Shaping a nanobody around a tyrosine on a helix

A tyrosine on one of the target's helices offers a binder two kinds of grip: a ring to pack against and a backbone open to hydrogen bonding. It sits between a valine and a second tyrosine in a Tat pathway signal sequence domain protein from Negativicutes. Nothing here has been assayed; every structure and every effect on binding is a model's prediction.

The target, possibly one domain of the full protein, is: MNRRDFLRNAICMGAGAVLAPLLLADRVEAAWQEPVPFGVPVRETNLSFGPLENRTRTDAIIVHHIGNTNADVSAATVHAWHKANGWSGIGYHFLIRKDGTVERGRPMDTVGAHCYGENSHTVGVNIVGNFEAAWPEKAQLDAAARLLCALSVYYGFAPQKNTIFGHRDFNATACPGCNLYGLLPALIEQAHTFYMAGG

The starting nanobody (VHH) is: QWQLVESGGGLVQAGGSLRLSCTASGFTLSDYNFGWYRQTAGNEREWVAFINIGGNTLYADSVKGRFTISRDNAKNTVYLQMNSLKPEDTAVYYCAARRLGYRSKVHWGQGTPVTVSS

Co-folded model of the target and the binder:
């Protein structure tokens, strides 16, 4: 809410003052939100971060898994782990729980901490699990396809092989695990189908 | 000083059409992503349609196939063509604009009411 909205509301208060303070407060408090990948329900996490940098260009998405556990860990848990390592907080921008719930990690337009050498131009998406040993749930893959599509449209690229990667495409790691990595072409094709259909 | 102004709302029979416009003044729309949102009394504002700088679009499931968002950067205007309107589409419709970037400000219009009668 800018000052002109305040002034306009104050003028209306002269004619109908009973509701003006409440309406003004509601408008001010609703004026700022983190970007939400459109068409994707996001569970907001309200996590506190240390210093973050603005990411000014985004041309790819990198898919991850947890790796060291197949347990259904939350974005808040990963945030605590990453802060314990001395980082500003969770390095991924989004995290997909075992039931397909998409949780907010790091603010979407900030530099991540998820892929050495690639953080300044990519969004990091973590699908919760250990996909060296286990398989993603269908709910996770469905949510991932919609999230990859929405992010791709938001940043202005098509979801395809040269824009959606696994972590192992860039670093010496098993992440996102052999099972998820083997599914990545099908996941990309599903996201691309949504992209061509408008979501 | 800049603002977004919606127009084109009104009363329409179910099955009818309306075209909403959102015109910017005081800034250039070409660097902005846009969304249309709607709100009914007592509910949170819900997203309806999105268009990026390059013209790619996304739609809420409830309007896909019936609504079309478009942009005309030369006129500093974004449109929402609403076809096959239903009573559940009754709401105040808002346009919103945002640049890419951490903590970029969301610019909201004042809203335009749409009523779809049975």

Numbering runs sequentially along each chain, and residues belong to the binder unless marked as the target's. The tyrosine is target Y154. N33 hydrogen-bonds to its backbone, while F50 and L100 pack against it. Each round mutates the parent, meaning the best design so far.

Round 1 makes N52→W in CDR2, and the variant is predicted to be strongly affinity-lowering. N52 hydrogen-bonds to the backbone of target V153, whereas the tryptophan variant cannot be placed reliably. A large ring probably fits poorly where a small amide approaches the helix so closely.

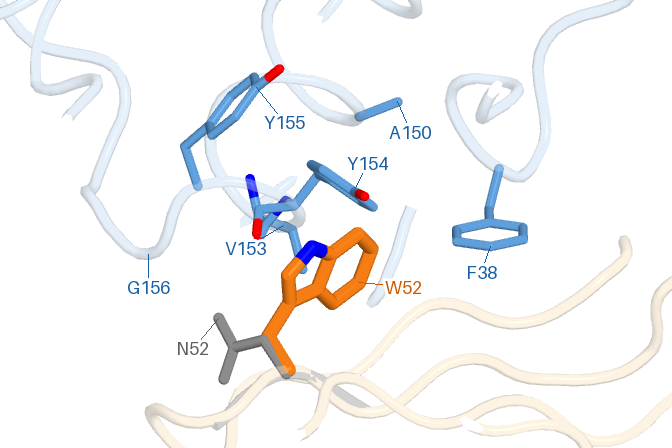
N52→W is laid onto the parent's pose, with the old side chain gray, the new one orange and target residues, including V153 and Y154, blue. In every panel, a dashed line is a polar contact in that particular model; the text counts only contacts that most of the models share.

Round 2 pairs N52→F with S104→W in CDR3, which seems to hurt predicted binding badly. Phenylalanine cannot supply the hydrogen bond to target V153, and tryptophan replaces a serine that only grazes target W32. No dependable complex emerges, and the two effects cannot be separated.

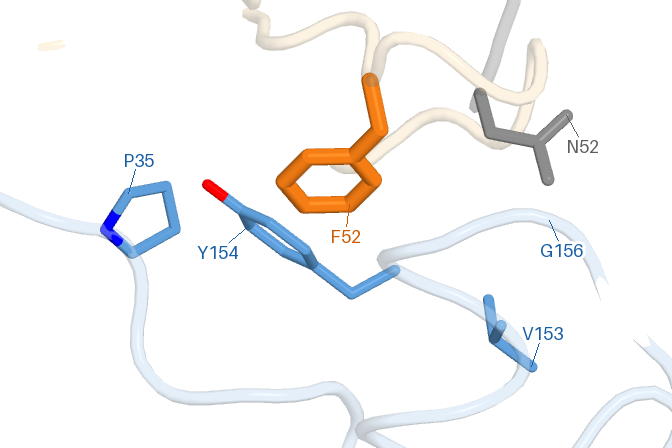
N52→F is shown near target V153, Y154 and G156.

In round 3, the Y102→H variant loses heavily to the parent on predicted affinity. Y102, in CDR3, rests against target N54, P107, D109 and T110, and its backbone bonds to target N54. The smaller histidine may cover this patch less well, though its placement is uncertain.

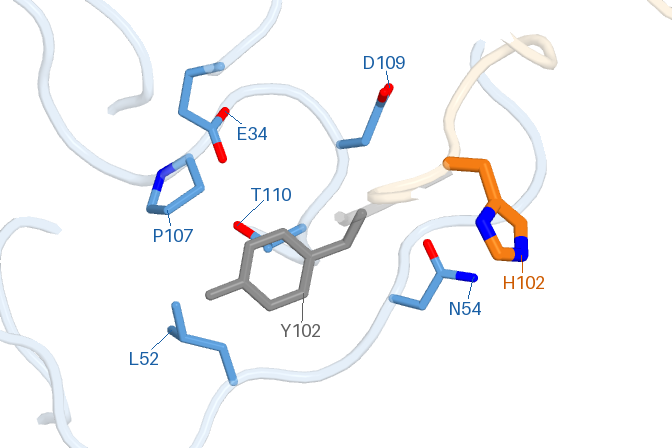
Y102→H is laid onto the parent's pose near target N54, P107, D109 and T110.

Round 4 tries Y102→K, and modelled binding drops, though less steeply. Lysine could in principle pair with target D109, but no trustworthy pose shows it doing so. In this parent, a flexible charged chain appears to be a poor exchange for the ring's packing.

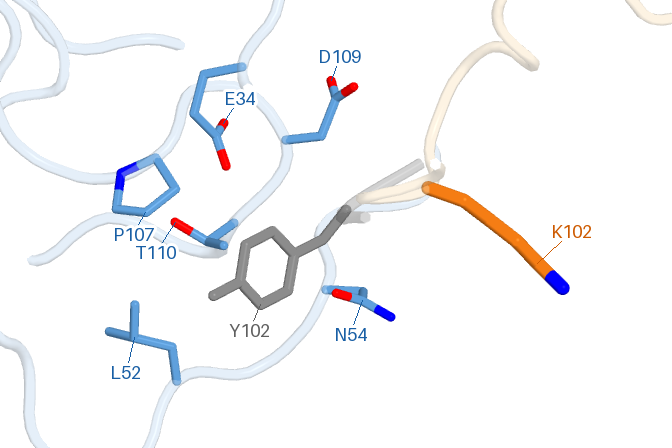
Y102→K is shown near target N54, P107 and D109.

Round 5 combines N52→T, L100→Y and Y102→N, a set predicted to be strongly affinity-lowering. It alters the hydrogen-bond partner of target V153, the CDR3 leucine lying against target Y154 and Y155, and the ring beside target P107. Without a credible structure, no one mutation can be blamed.

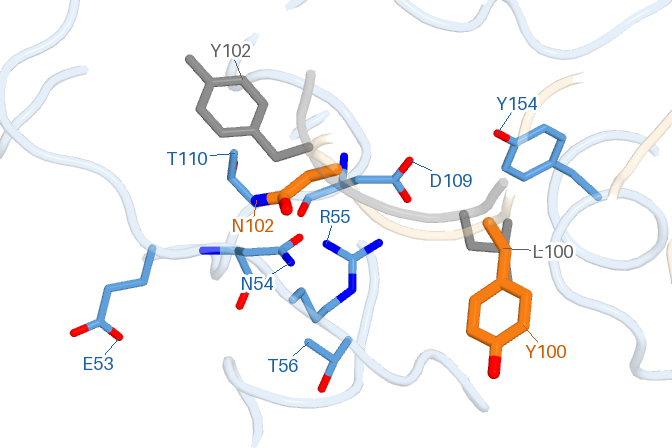
Y102→N and L100→Y are laid onto the parent's pose near target N54, D109 and Y154.

Round 6 makes N56→F in CDR2, which seems to hurt modelled binding severely. N56 both touches and hydrogen-bonds to target Y195. The variant has no settled pose, but the result suggests that an aromatic ring cannot stand in for the polar group.

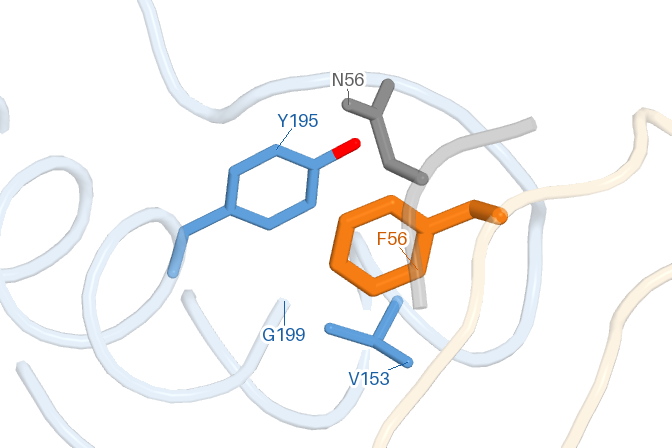
N56→F is shown with target V153, Y195 and G199.

In round 7, the N56→Q variant wins against the parent on predicted affinity. Glutamine keeps the amide and extends it by one methylene. The binder shifts, and Q56 packs against target V153 as well as Y195, hydrogen-bonding to the latter's backbone. Greater reach with the same chemistry is the likely benefit, and Q56 is carried forward.

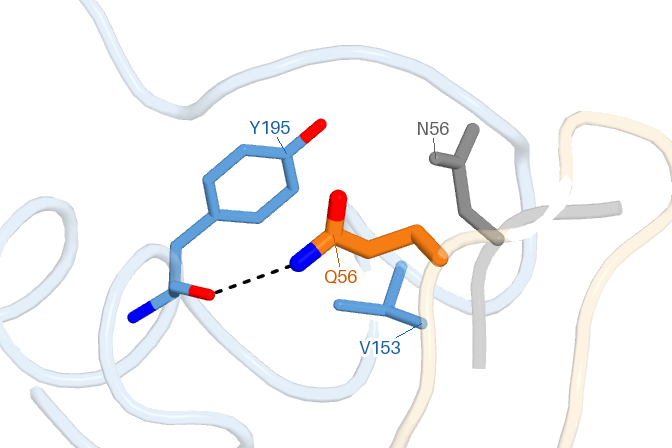
N56→Q is shown with target V153 and Y195.

Round 8 tries L100→P, and binding drops sharply in the model. Leucine lies against target Y154 and Y155, but proline only brushes target Y154 and D109. In this version of the loop, the short, rigid residue apparently cannot maintain the packing on the tyrosine pair.

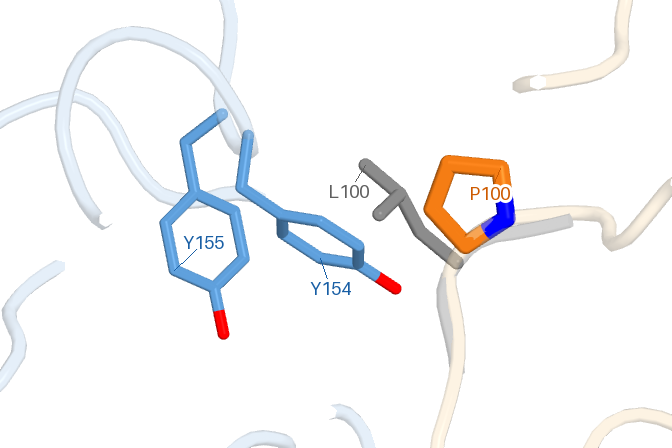
L100→P is shown beside target Y154 and Y155.

Round 9 introduces N52→D, L58→W and A96→V, together predicted to be strongly affinity-lowering. Aspartate puts a charge beside the backbone of target V153. Tryptophan enlarges a CDR2 contact with target A150 and V153, and valine enlarges a CDR3 contact with target W32. Charge or crowding could be responsible, but there is no reliable pose to decide between them.

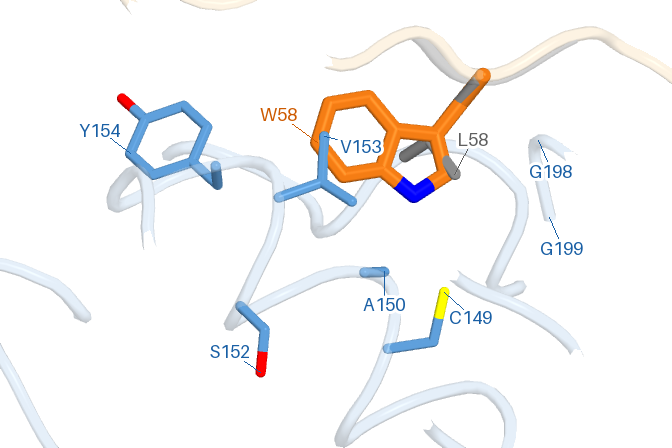
L58→W is laid onto the parent's pose near target A150, V153 and G198.

Round 10 makes N33→D in CDR1, which seems to hurt predicted binding greatly. N33 hydrogen-bonds to the backbone of target Y154, and the variant cannot be positioned with confidence. Aspartate has nearly the same shape but lacks the amide's donor hydrogens, so it would be a poor partner for a backbone carbonyl.

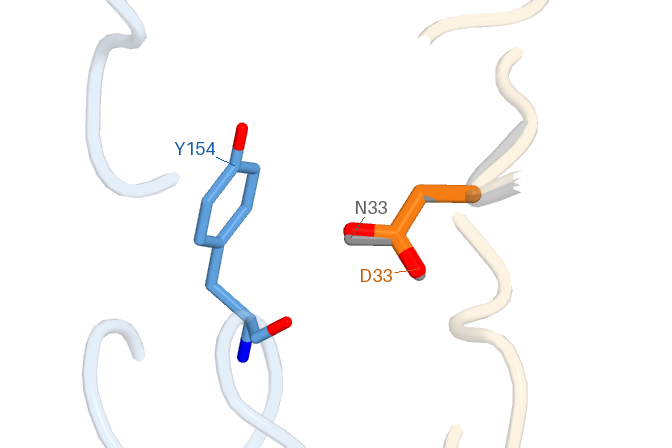
N33→D is laid onto the parent's pose beside target Y154.

In round 11, the R98→K variant roughly ties with the parent on predicted affinity. R98, in CDR3, packs against target W32 and P35 and bonds to the backbone of target Q33. Lysine instead forms a salt bridge with target D109. The exchange appears to balance out, and the parent keeps R98.

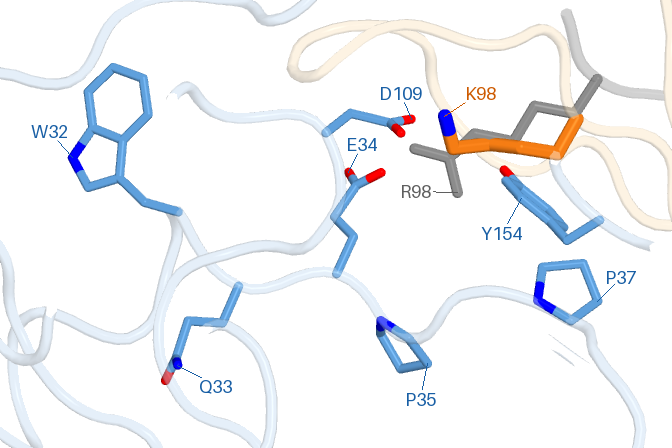
R98→K is shown with target W32, Q33, P35 and D109.

Round 12 tries F50→W with R103→L, and computed binding falls steeply. F50, in CDR2, sits against target F38, V153 and Y154, while R103, in CDR3, has no lasting contact in this parent. Tryptophan may overfill the hydrophobic cluster, but the pose is uncertain and neither mutation is tested alone.

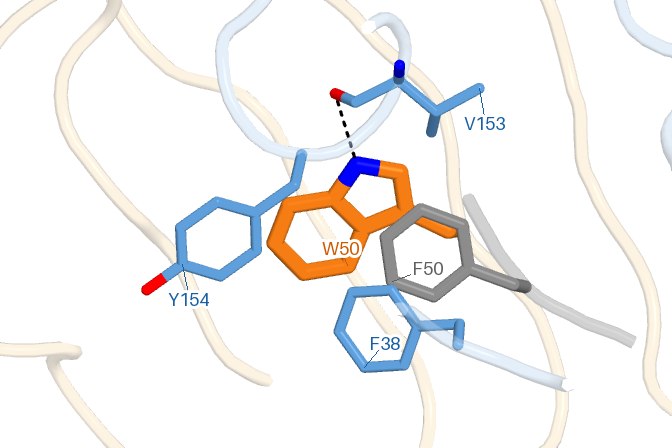
F50→W is shown among target F38, V153 and Y154.

Round 13 makes S104→N, which is predicted to be affinity-enhancing. Neither side chain holds a steady contact with the target. The binder shifts, bringing framework K64 near the like charge of target R146, which would ordinarily be unfavorable. The contacts do not explain the gain, but N104 joins the parent.

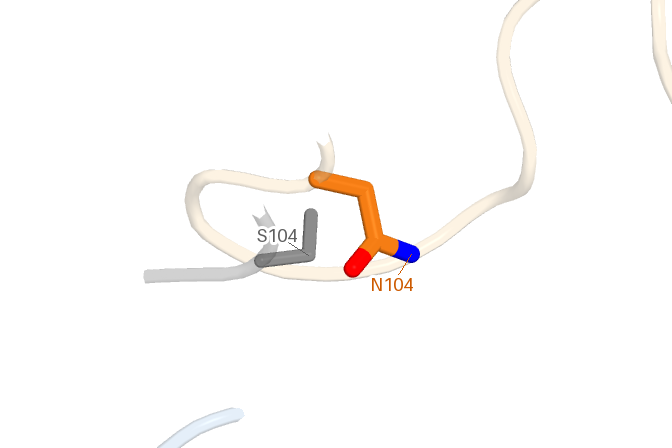
S104→N is shown with no target residue close enough to draw.

Round 14 pairs R98→I with Y102→Q, which seems to help predicted binding. Isoleucine gives up the bond to the backbone of target Q33, keeps contact with target P35 and adds packing against target V36 and Y154. As the pose moves, framework Y37 also meets target V36. Q102 merely grazes target D109, losing the tyrosine's broad contact. The new hydrophobic packing plausibly outweighs that loss, although neither mutation is isolated. Both are carried forward.

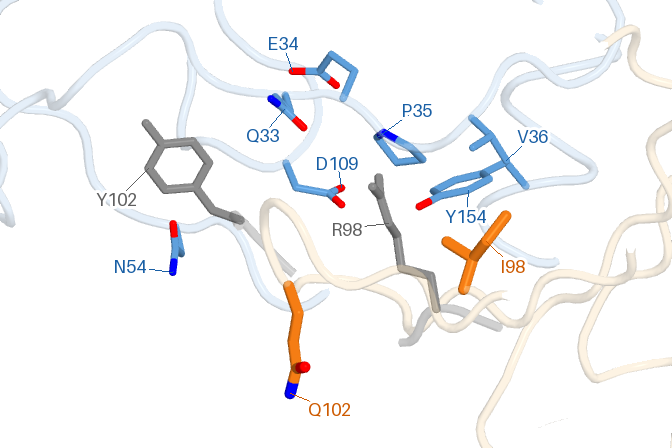
Y102→Q and R98→I are shown with target P35, V36, D109 and Y154.

In round 15, the variant carrying Q56→M, R103→D and N104→S loses heavily to the parent on predicted affinity. Methionine still touches target Y195 but forfeits the hydrogen bonds there and the packing against target V153. In the current parent, R103 leans on target W32 and bonds to target N54, while N104 bonds to the backbone of target Q33. D103 holds no steady contact, and S104 only skims target D109. The binder shifts and G101 loses its backbone bond to target D109, so the cost may be spread over several sites.

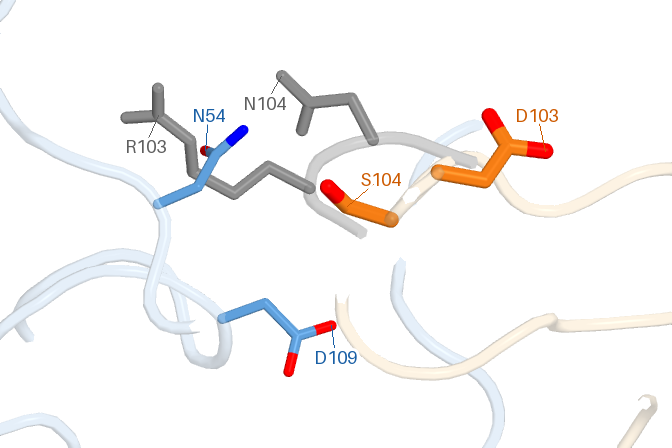
R103→D and N104→S are shown near target N54 and D109, with the parent laid onto the new pose.

Round 16 tries L100→P, G101→N and K105→D, all in CDR3, and modelled binding rises. Where glycine offers only a backbone bond to target D109, N101 keeps it and adds one to target N54. It also packs against target T56, R57 and Y155 and hydrogen-bonds to the backbone and side chain of target T58. Unlike in round 8, proline now preserves the packing against target Y154 and Y155. Position 105 has no steady contact before or after.

Nearby, the backbone of R103 gains a bond to target N54, and N104 gains one to the backbone of target A31. The network around N101 is an attractive explanation, but the gain belongs to the set, and all three mutations enter the parent. The two results with proline suggest that its effect depends on the surrounding loop.

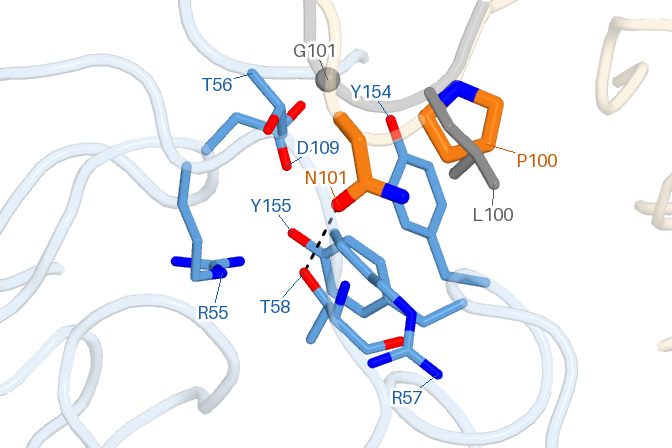
G101→N and L100→P are shown with target T56, R57, T58, D109, Y154 and Y155.

Round 17 makes N33→D in this newer parent, and the variant is predicted to be strongly affinity-lowering. Aspartate loses the backbone bond and scarcely reaches target Y154. The binder moves, separating Y37 from target V36 and P37, and F50 from target F38. Together with round 10, this suggests that the amide holds the surrounding interface in register.

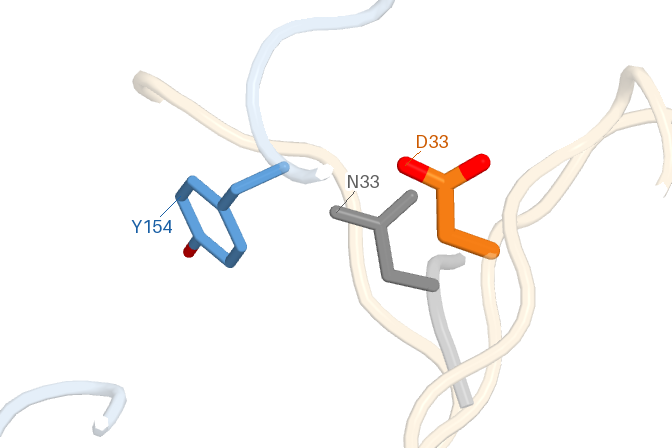
N33→D is shown beside target Y154.

Round 18 pairs R103→L with N104→S, which seems to hurt predicted binding badly. In the parent, these residues hold target A31, W32 and Q33 through packing and hydrogen bonds to the backbone. Leucine turns to target N54 and D109, and serine only brushes the latter. The backbones of Q102 and L103 gain bonds to target D109, and W108 meets target W32, but Y37 and I98 leave target V36 and Y37 loses its bond to target P37. The new contacts apparently fail to repay the old, and the parent stands.

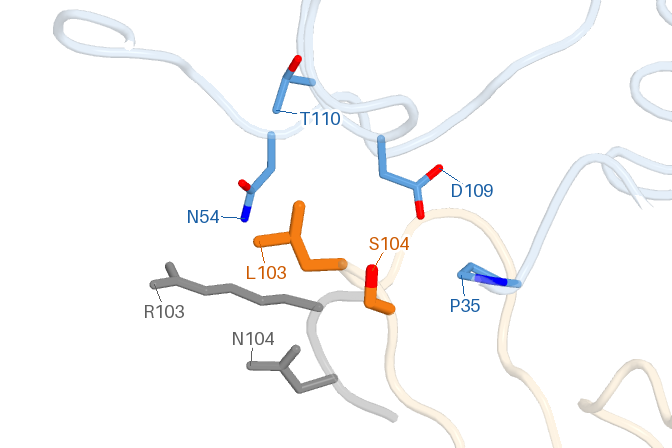
R103→L and N104→S are shown near target P35, N54 and D109, with the parent laid onto the new pose.

The best design overall comes from round 16 and carries N56→Q, R98→I, L100→P, G101→N, Y102→Q, S104→N and K105→D. It is predicted to bind far better than the starting nanobody, and its interface is modelled with confidence.

Its sequence is: QWQLVESGGGLVQAGGSLRLSCTASGFTLSDYNFGWYRQTAGNEREWVAFINIGGQTLYADSVKGRFTISRDNAKNTVYLQMNSLKPEDTAVYYCAAIRPNQRNDVHWGQGTPVTVSS

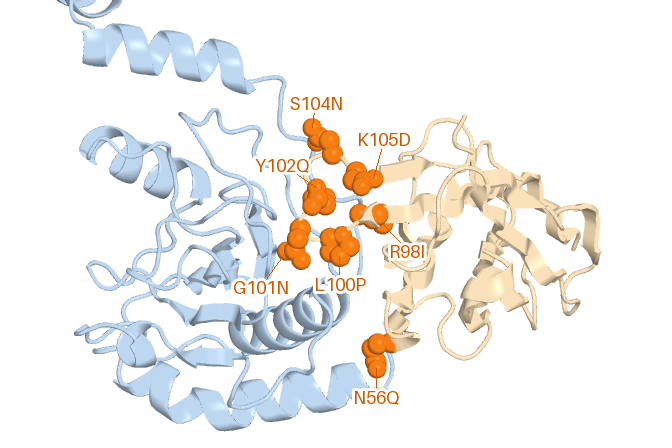
The whole final complex is shown with the target pale blue, the binder pale orange and the side chains that differ from the start as orange spheres.

The predictions favor a binder that meets the helix at target V153, Y154 and Y155 with small amides for the backbone and hydrophobic groups for the side chains. N33 and N52 supply the hydrogen bonds, while F50, L58, I98 and P100 supply the packing. At position 56, the longer amide of glutamine suits target Y195. Framework Y37, W47 and W108 cover the target loop from V36 to G39, and Y59 and K64 bond to the backbone of target G198 and G199.

In CDR3, the predictions favor polar residues that reach the neighboring loops: N101 toward target T56 to T58, and R103 and N104 toward target A31 to Q33. Proline at 100 and glutamine at 102 are supported only alongside their companion mutations. The clearest changes to avoid are aspartate at 33, a bulky aromatic at 52, phenylalanine at 56, replacing Y102 with histidine or lysine alone, and giving up R103 and N104 together. Tryptophan at 50 or 58 is also suspect, although each appears only in combination.